# Design review: a minibinder against a VOC domain-containing protein

The target is a VOC domain-containing protein from the Terrabacteria group, possibly a single domain of it, and the binder is a 64-residue minibinder.

Target sequence: MTGAAVPPPPQVWPTLRARDARSLIAFLVEAFGFEATAVYADGDRVMHAELAWPPGGGVMLGSAKDPAEGGQDPWPLRPGAFGAYVVTDDPDGLFRRAVGAGAEVTAEPHDTDYGSRDFAVRDPEGNHWSFGTYRGEPRRP

Starting binder sequence: MRRRRDAPSIFIPPSGRVVEVDPDYMLPREISPEEARRKVDEEGYDLFETYFDERGRLETRYLR

The site consists mostly of target strands, which supply T15, R17, the stretch from T37 to D42, R45, M47 and H48. A target helix adds R22, and a loop adds K65, P74 and W75. In the starting design, binder F11, V19, V21 and P28 gather around target Y40, binder M26 reaches toward target T15 and R17, and binder L58 lies along target T37 to V39.

Every structure and every statement about binding here comes from computation, not measurement. Each step modifies the running best and is compared with it.

## 1. D22->N + D24->A + L58->N

Grafting D22->N + D24->A + L58->N onto the starting design leaves its predicted grip on the target about the same. A24 gives up the salt bridge to target K65, and N22 loses a marginal contact with target M47. N58 still meets target V39 but no longer T37 or A38. These contacts appear dispensable, although opposing effects could cancel within the set. The start remains the running best.

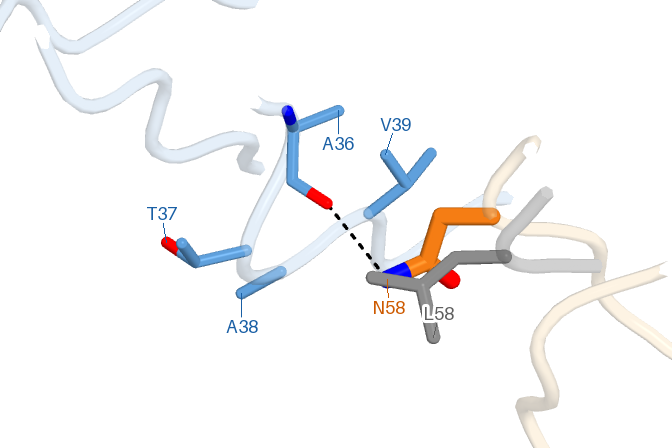
L58->N beside target A36, T37, A38 and V39, with the old side chain in gray, the new one in orange and target residues in blue. Throughout, dashed lines are the polar contacts of just the one model drawn; the text goes by what most predictions agree on, which may be fewer bonds.

## 2. P28->V

The P28->V variant shows better predicted binding and becomes the running best. Valine rests against target Y40 and H48, as proline does. Elsewhere, binder D6 gains a salt bridge to target K65 and binder P23 a backbone hydrogen bond to target R17, while binder L27 leaves target M60. Position 28 lies in strand 3, so a plausible explanation is that valine suits strand geometry better than proline while staying compact and nonpolar.

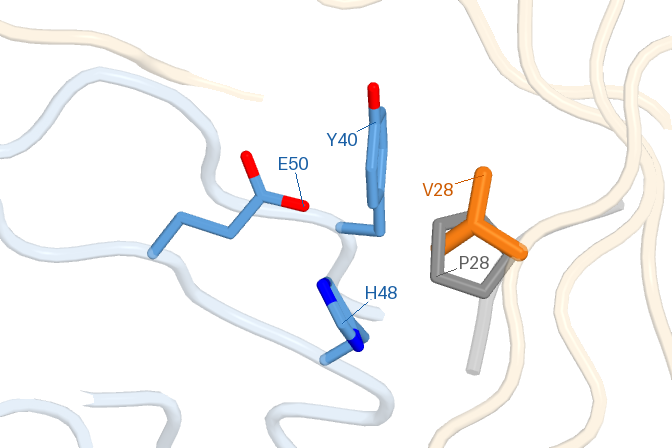
P28->V with target Y40, H48 and E50.

## 3. L58->Q

It seems that L58->Q, when placed in the running best, is inconsequential for predicted binding. In strand 5, glutamine keeps leucine's contact with target A38 and V39 and adds hydrogen bonds to the backbone of target T37 and V39. Those bonds may only repay the cost of removing water from the amide. L58 stays.

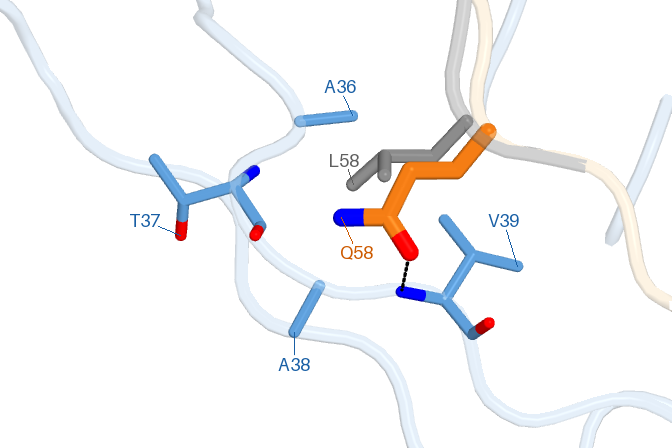
L58->Q alongside target A36, T37, A38 and V39.

## 4. V21->L

Grafting V21->L onto the running best is predicted to loosen its grip severely. V21, in strand 2, nestles against target Y40 and M47. The leucine variant cannot be placed reliably on the target, so its contacts are unknown. One inference is that the space fits valine too closely to accept a longer, differently branched side chain. V21 is retained.

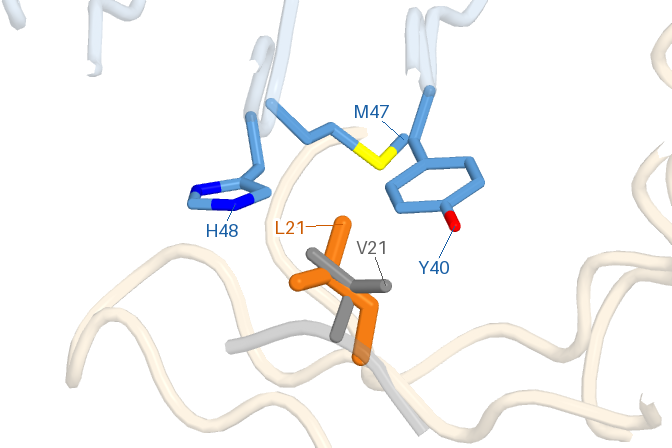
V21->L with target Y40, M47 and H48.

## 5. R5->Y + M26->V + F48->H

The R5->Y + M26->V + F48->H variant shows poorer modelled binding and is set aside. M26, in strand 3, touches target T15, R17, G62 and W75 and makes a backbone hydrogen bond to target H48; valine keeps only the T15 and W75 contacts. Histidine at binder position 48 merely grazes target D42, where phenylalanine sits firmly, and Y5 removes a positive charge near target R45. The shorter reach at position 26 is a reasonable suspect, but this step does not isolate it.

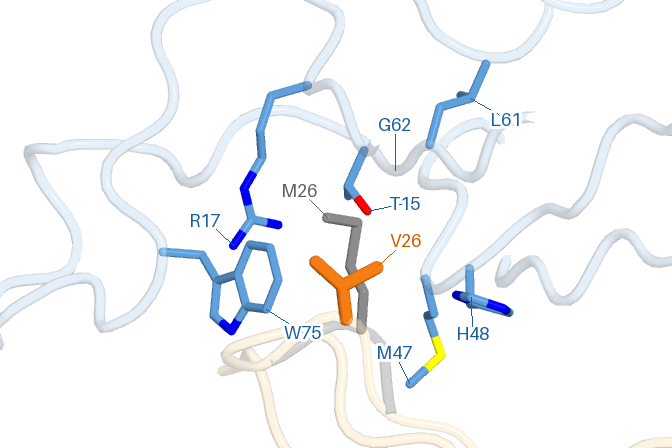
M26->V among target T15, R17, M47, H48, L61, G62 and W75.

## 6. L58->V

L58->V appears to make little difference to computed binding. The smaller side chain still meets target T37 and V39 but loses A38. Together with the glutamine result, this suggests that the patch asks little of side-chain size or polarity. The running best keeps L58.

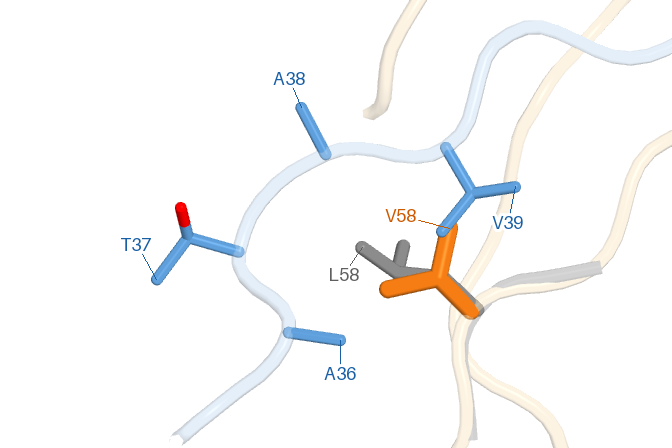
L58->V next to target A36, T37, A38 and V39.

## 7. T50->V

Adding T50->V improves the predicted grip on the target, and the substitution is carried forward. Both side chains lean on target Y40 from strand 4. Valine has nearly the shape of threonine, with a methyl in place of the hydroxyl, and probably makes a better nonpolar partner for the ring. Other shifts may contribute: binder D24 moves from target P74 to Q72, and binder T60 switches its hydrogen bond from the backbone of target V39 to that of A41.

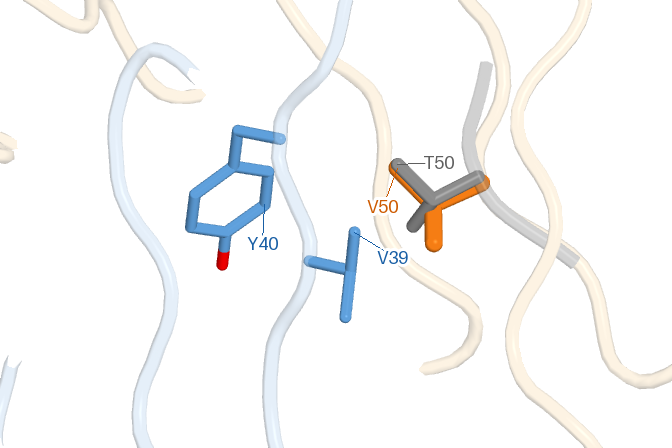
T50->V with target V39 and Y40.

## 8. V28->Y

The V28->Y variant shows much poorer predicted binding. Valine contacts both target Y40 and H48, whereas tyrosine keeps only H48. Binder D24 also loses its hydrogen bond to target Q72. The large ring presumably cannot fit the space that valine fills beside target Y40, and V28 stays.

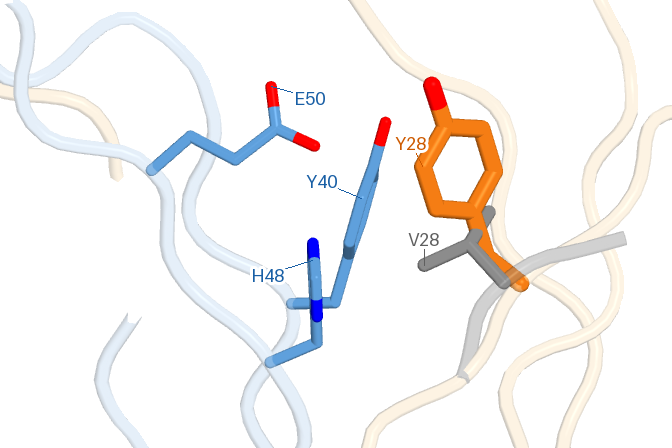
V28->Y with target Y40, H48 and E50.

## 9. E49->L

It seems that E49->L is inconsequential for modelled binding. Neither residue makes a lasting contact with the target. Side chains alternate faces along a strand, so with binder F48 and V50 facing the target, position 49 likely points away. The substitution is not kept.

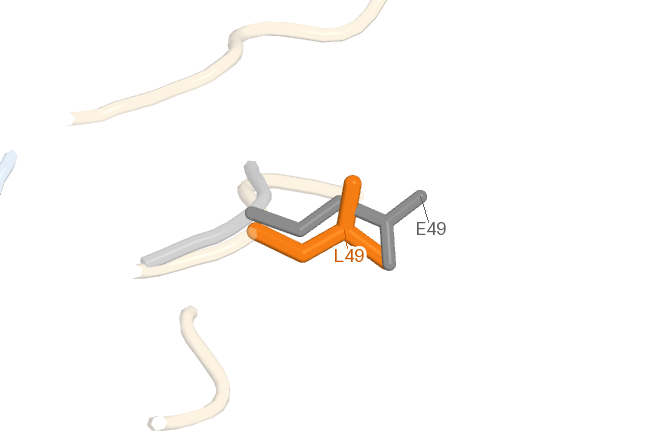
E49->L, with no target residue near enough to be drawn.

## 10. M26->E

Grafting M26->E onto the running best sharply loosens its computed grip. Glutamate forms a salt bridge with target R17 but gives up methionine's packing against target T15 and R17 and the backbone hydrogen bond to target H48. The binder shifts, losing the salt bridge from its D6 to target K65 and the hydrogen bonds from its D24 to target R17 and Q72. A charge pair apparently cannot replace a long nonpolar side chain here. M26 is retained.

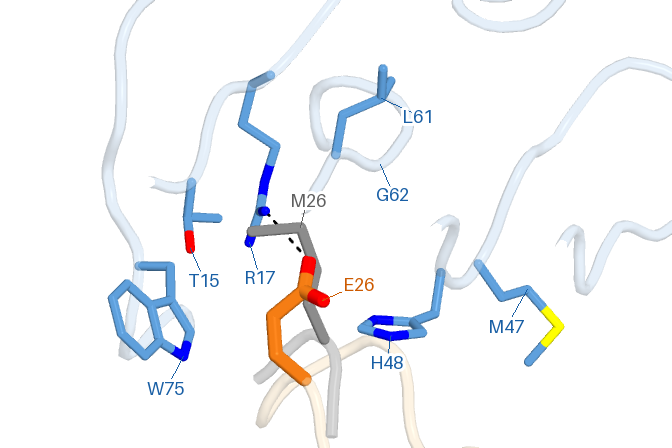
M26->E among target T15, R17, M47, H48, L61, G62 and W75.

## 11. L27->S + K39->L + T60->S

The L27->S + K39->L + T60->S variant shows better predicted binding, and all three substitutions enter the running best. Binder position 27 only brushes target H48 before and after, and binder position 39, in the helix, has no stable contact in either form. In strand 5, S60 keeps threonine's packing against target A41 and the hydrogen bond to its backbone, but drops the bond to target R22. The contacts do not explain the gain, and no single substitution can take the credit.

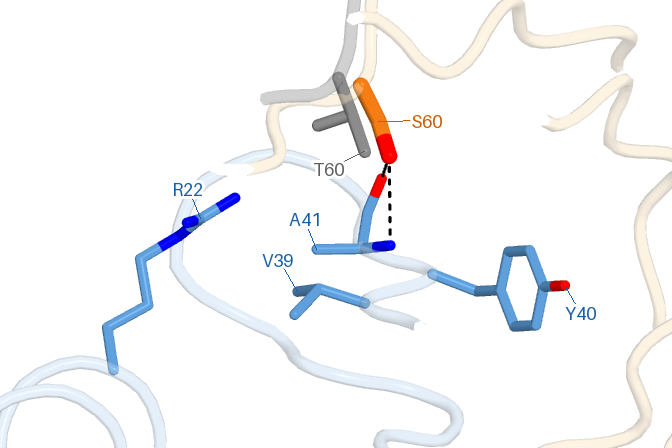
T60->S with target R22, V39, Y40 and A41.

## 12. E59->Q

Placed in the running best, E59->Q looks neutral for predicted binding. The salt bridge from strand 5 to target R22 fades to a glancing contact, while binder R5 gains a salt bridge to target D42. Either the original pair is worth little, as is common for exposed charges, or the new one compensates. E59 stays.

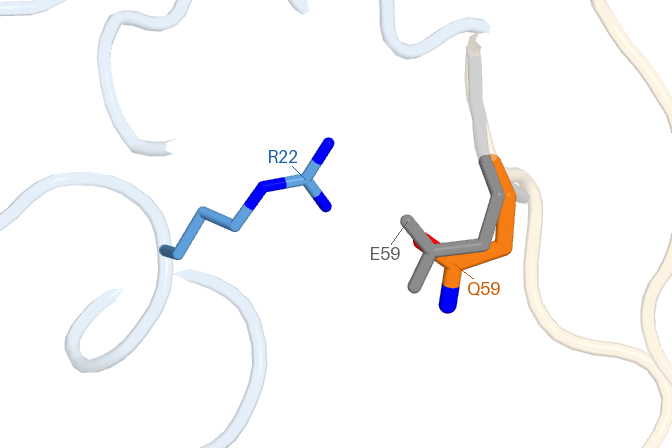
E59->Q beside target R22.

## 13. A7->Y + P23->W + V28->N

Introducing A7->Y + P23->W + V28->N is expected to loosen the binder's grip, and the set is not kept. Y7, in a loop, finds no consistent partner. W23 preserves proline's contacts with target R17 and M47 and extends to target R45, S63 and K65. N28 hydrogen-bonds to target H48 but loses valine's packing against target Y40 and H48. That loss echoes step 8 and may outweigh the added contacts, though either new aromatic residue could also be responsible.

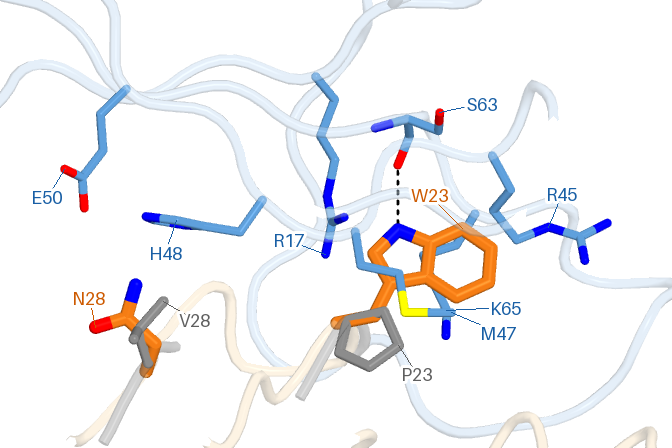
P23->W + V28->N with target R17, R45, M47, H48, E50, S63 and K65.

## 14. D24->V

The D24->V variant shows essentially unchanged modelled binding. This loop position loses its salt bridge to target K65 and its contacts with target G71 and Q72, and settles against target P74 instead. Its backbone hydrogen bond to target R17 survives. Binder D6 also parts from target K65, which suggests, in line with step 1, that pairing with this lysine is optional. The running best keeps D24.

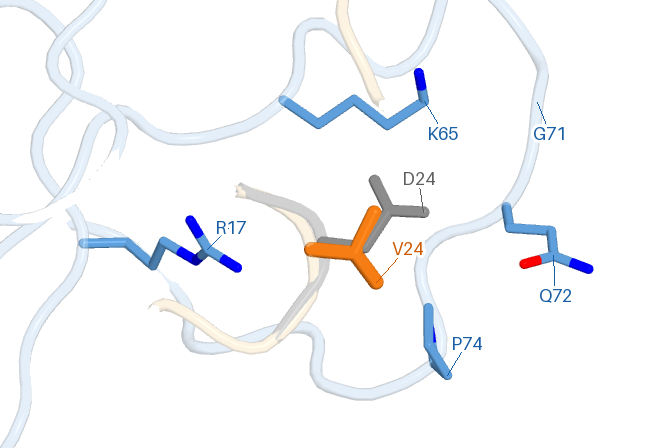
D24->V with target R17, K65, G71, Q72 and P74.

## 15. Y25->T

It seems that Y25->T has little bearing on computed binding. Tyrosine rests on target P74 from a binder loop, while threonine only skims target P74 and W75. Binder D24 also loses some contact with target G71 and Q72, so this target loop again appears to contribute little. Y25 stays.

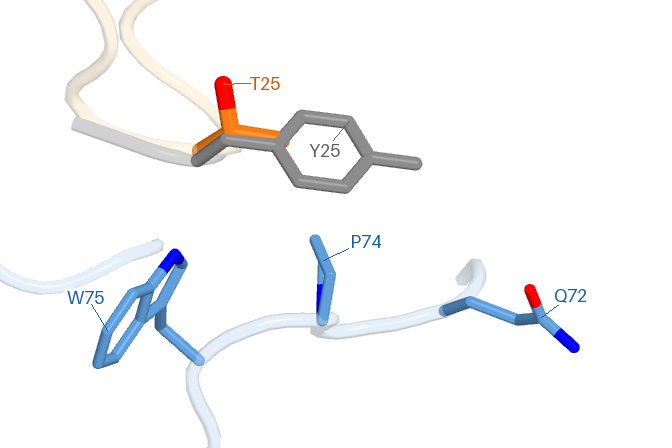
Y25->T near target Q72, P74 and W75.

## 16. D6->Y + S9->L + S60->R

Grafting D6->Y + S9->L + S60->R onto the running best greatly weakens its predicted grip. Y6 loses the salt bridge to target K65, position 9 in strand 1 moves from target M47 to D42, and R60 adds a salt bridge to target D42. The whole binder shifts: its P23 trades a backbone hydrogen bond to target R17 for one to target R45, and its F11 leaves target A41. All three side chains grow, so crowding is a plausible cause, but their effects cannot be separated. None is carried forward.

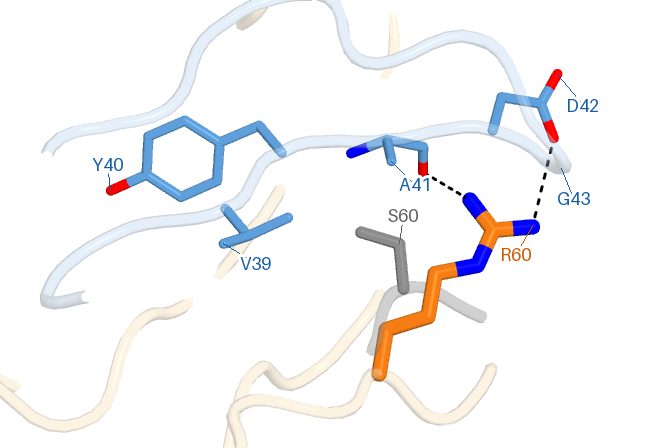
S60->R with target V39, Y40, A41, D42 and G43.

## The best design and what the target wants

The best design overall comes from step 11 and carries L27->S + P28->V + K39->L + T50->V + T60->S. It ranks far above the start in predicted binding, and its interface is modelled with confidence.

Final binder sequence: MRRRRDAPSIFIPPSGRVVEVDPDYMSVREISPEEARRLVDEEGYDLFEVYFDERGRLESRYLR

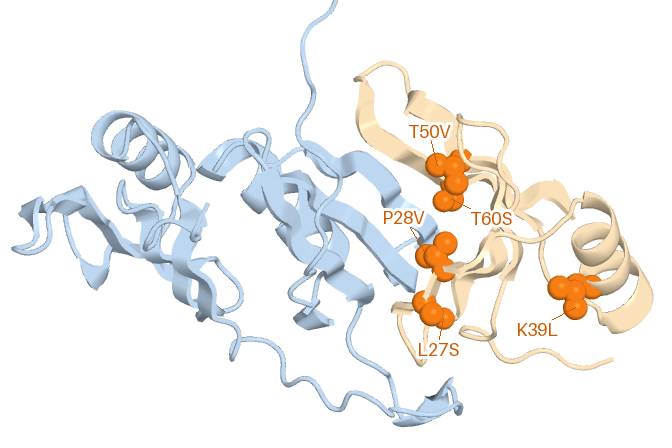
The whole final complex, with the target in pale blue, the binder in pale orange and side chains that differ from the start as orange spheres.

The predictions favor a closely fitted nonpolar surface over target Y40, M47 and H48, built from binder F11, V19, V21, V28 and V50. Valine is the best residue tried at positions 21, 28 and 50, while the case for F11 and V19 rests on contacts alone. They also favor a long, uncharged side chain at binder position 26, where methionine reaches target T15, R17, L61 and G62. Backbone hydrogen bonds from binder positions 23, 24 and 26 to target R17 and H48 accompany this packing.

The remaining positions tested singly are more forgiving. Binder positions 24, 25, 49, 58 and 59 accept the substitutions tried with little predicted change, and salt bridges to target K65 and R22 appear optional.

The predictions argue against extra bulk at binder positions 21 and 28 and a negative charge at 26. With less certainty, because the evidence comes from combined substitutions, they disfavor a short side chain at 26, a polar one at 28, and enlarging 6, 9 and 60 together. Where a new salt bridge or hydrogen bond comes at the expense of the central packing, they favor keeping the packing.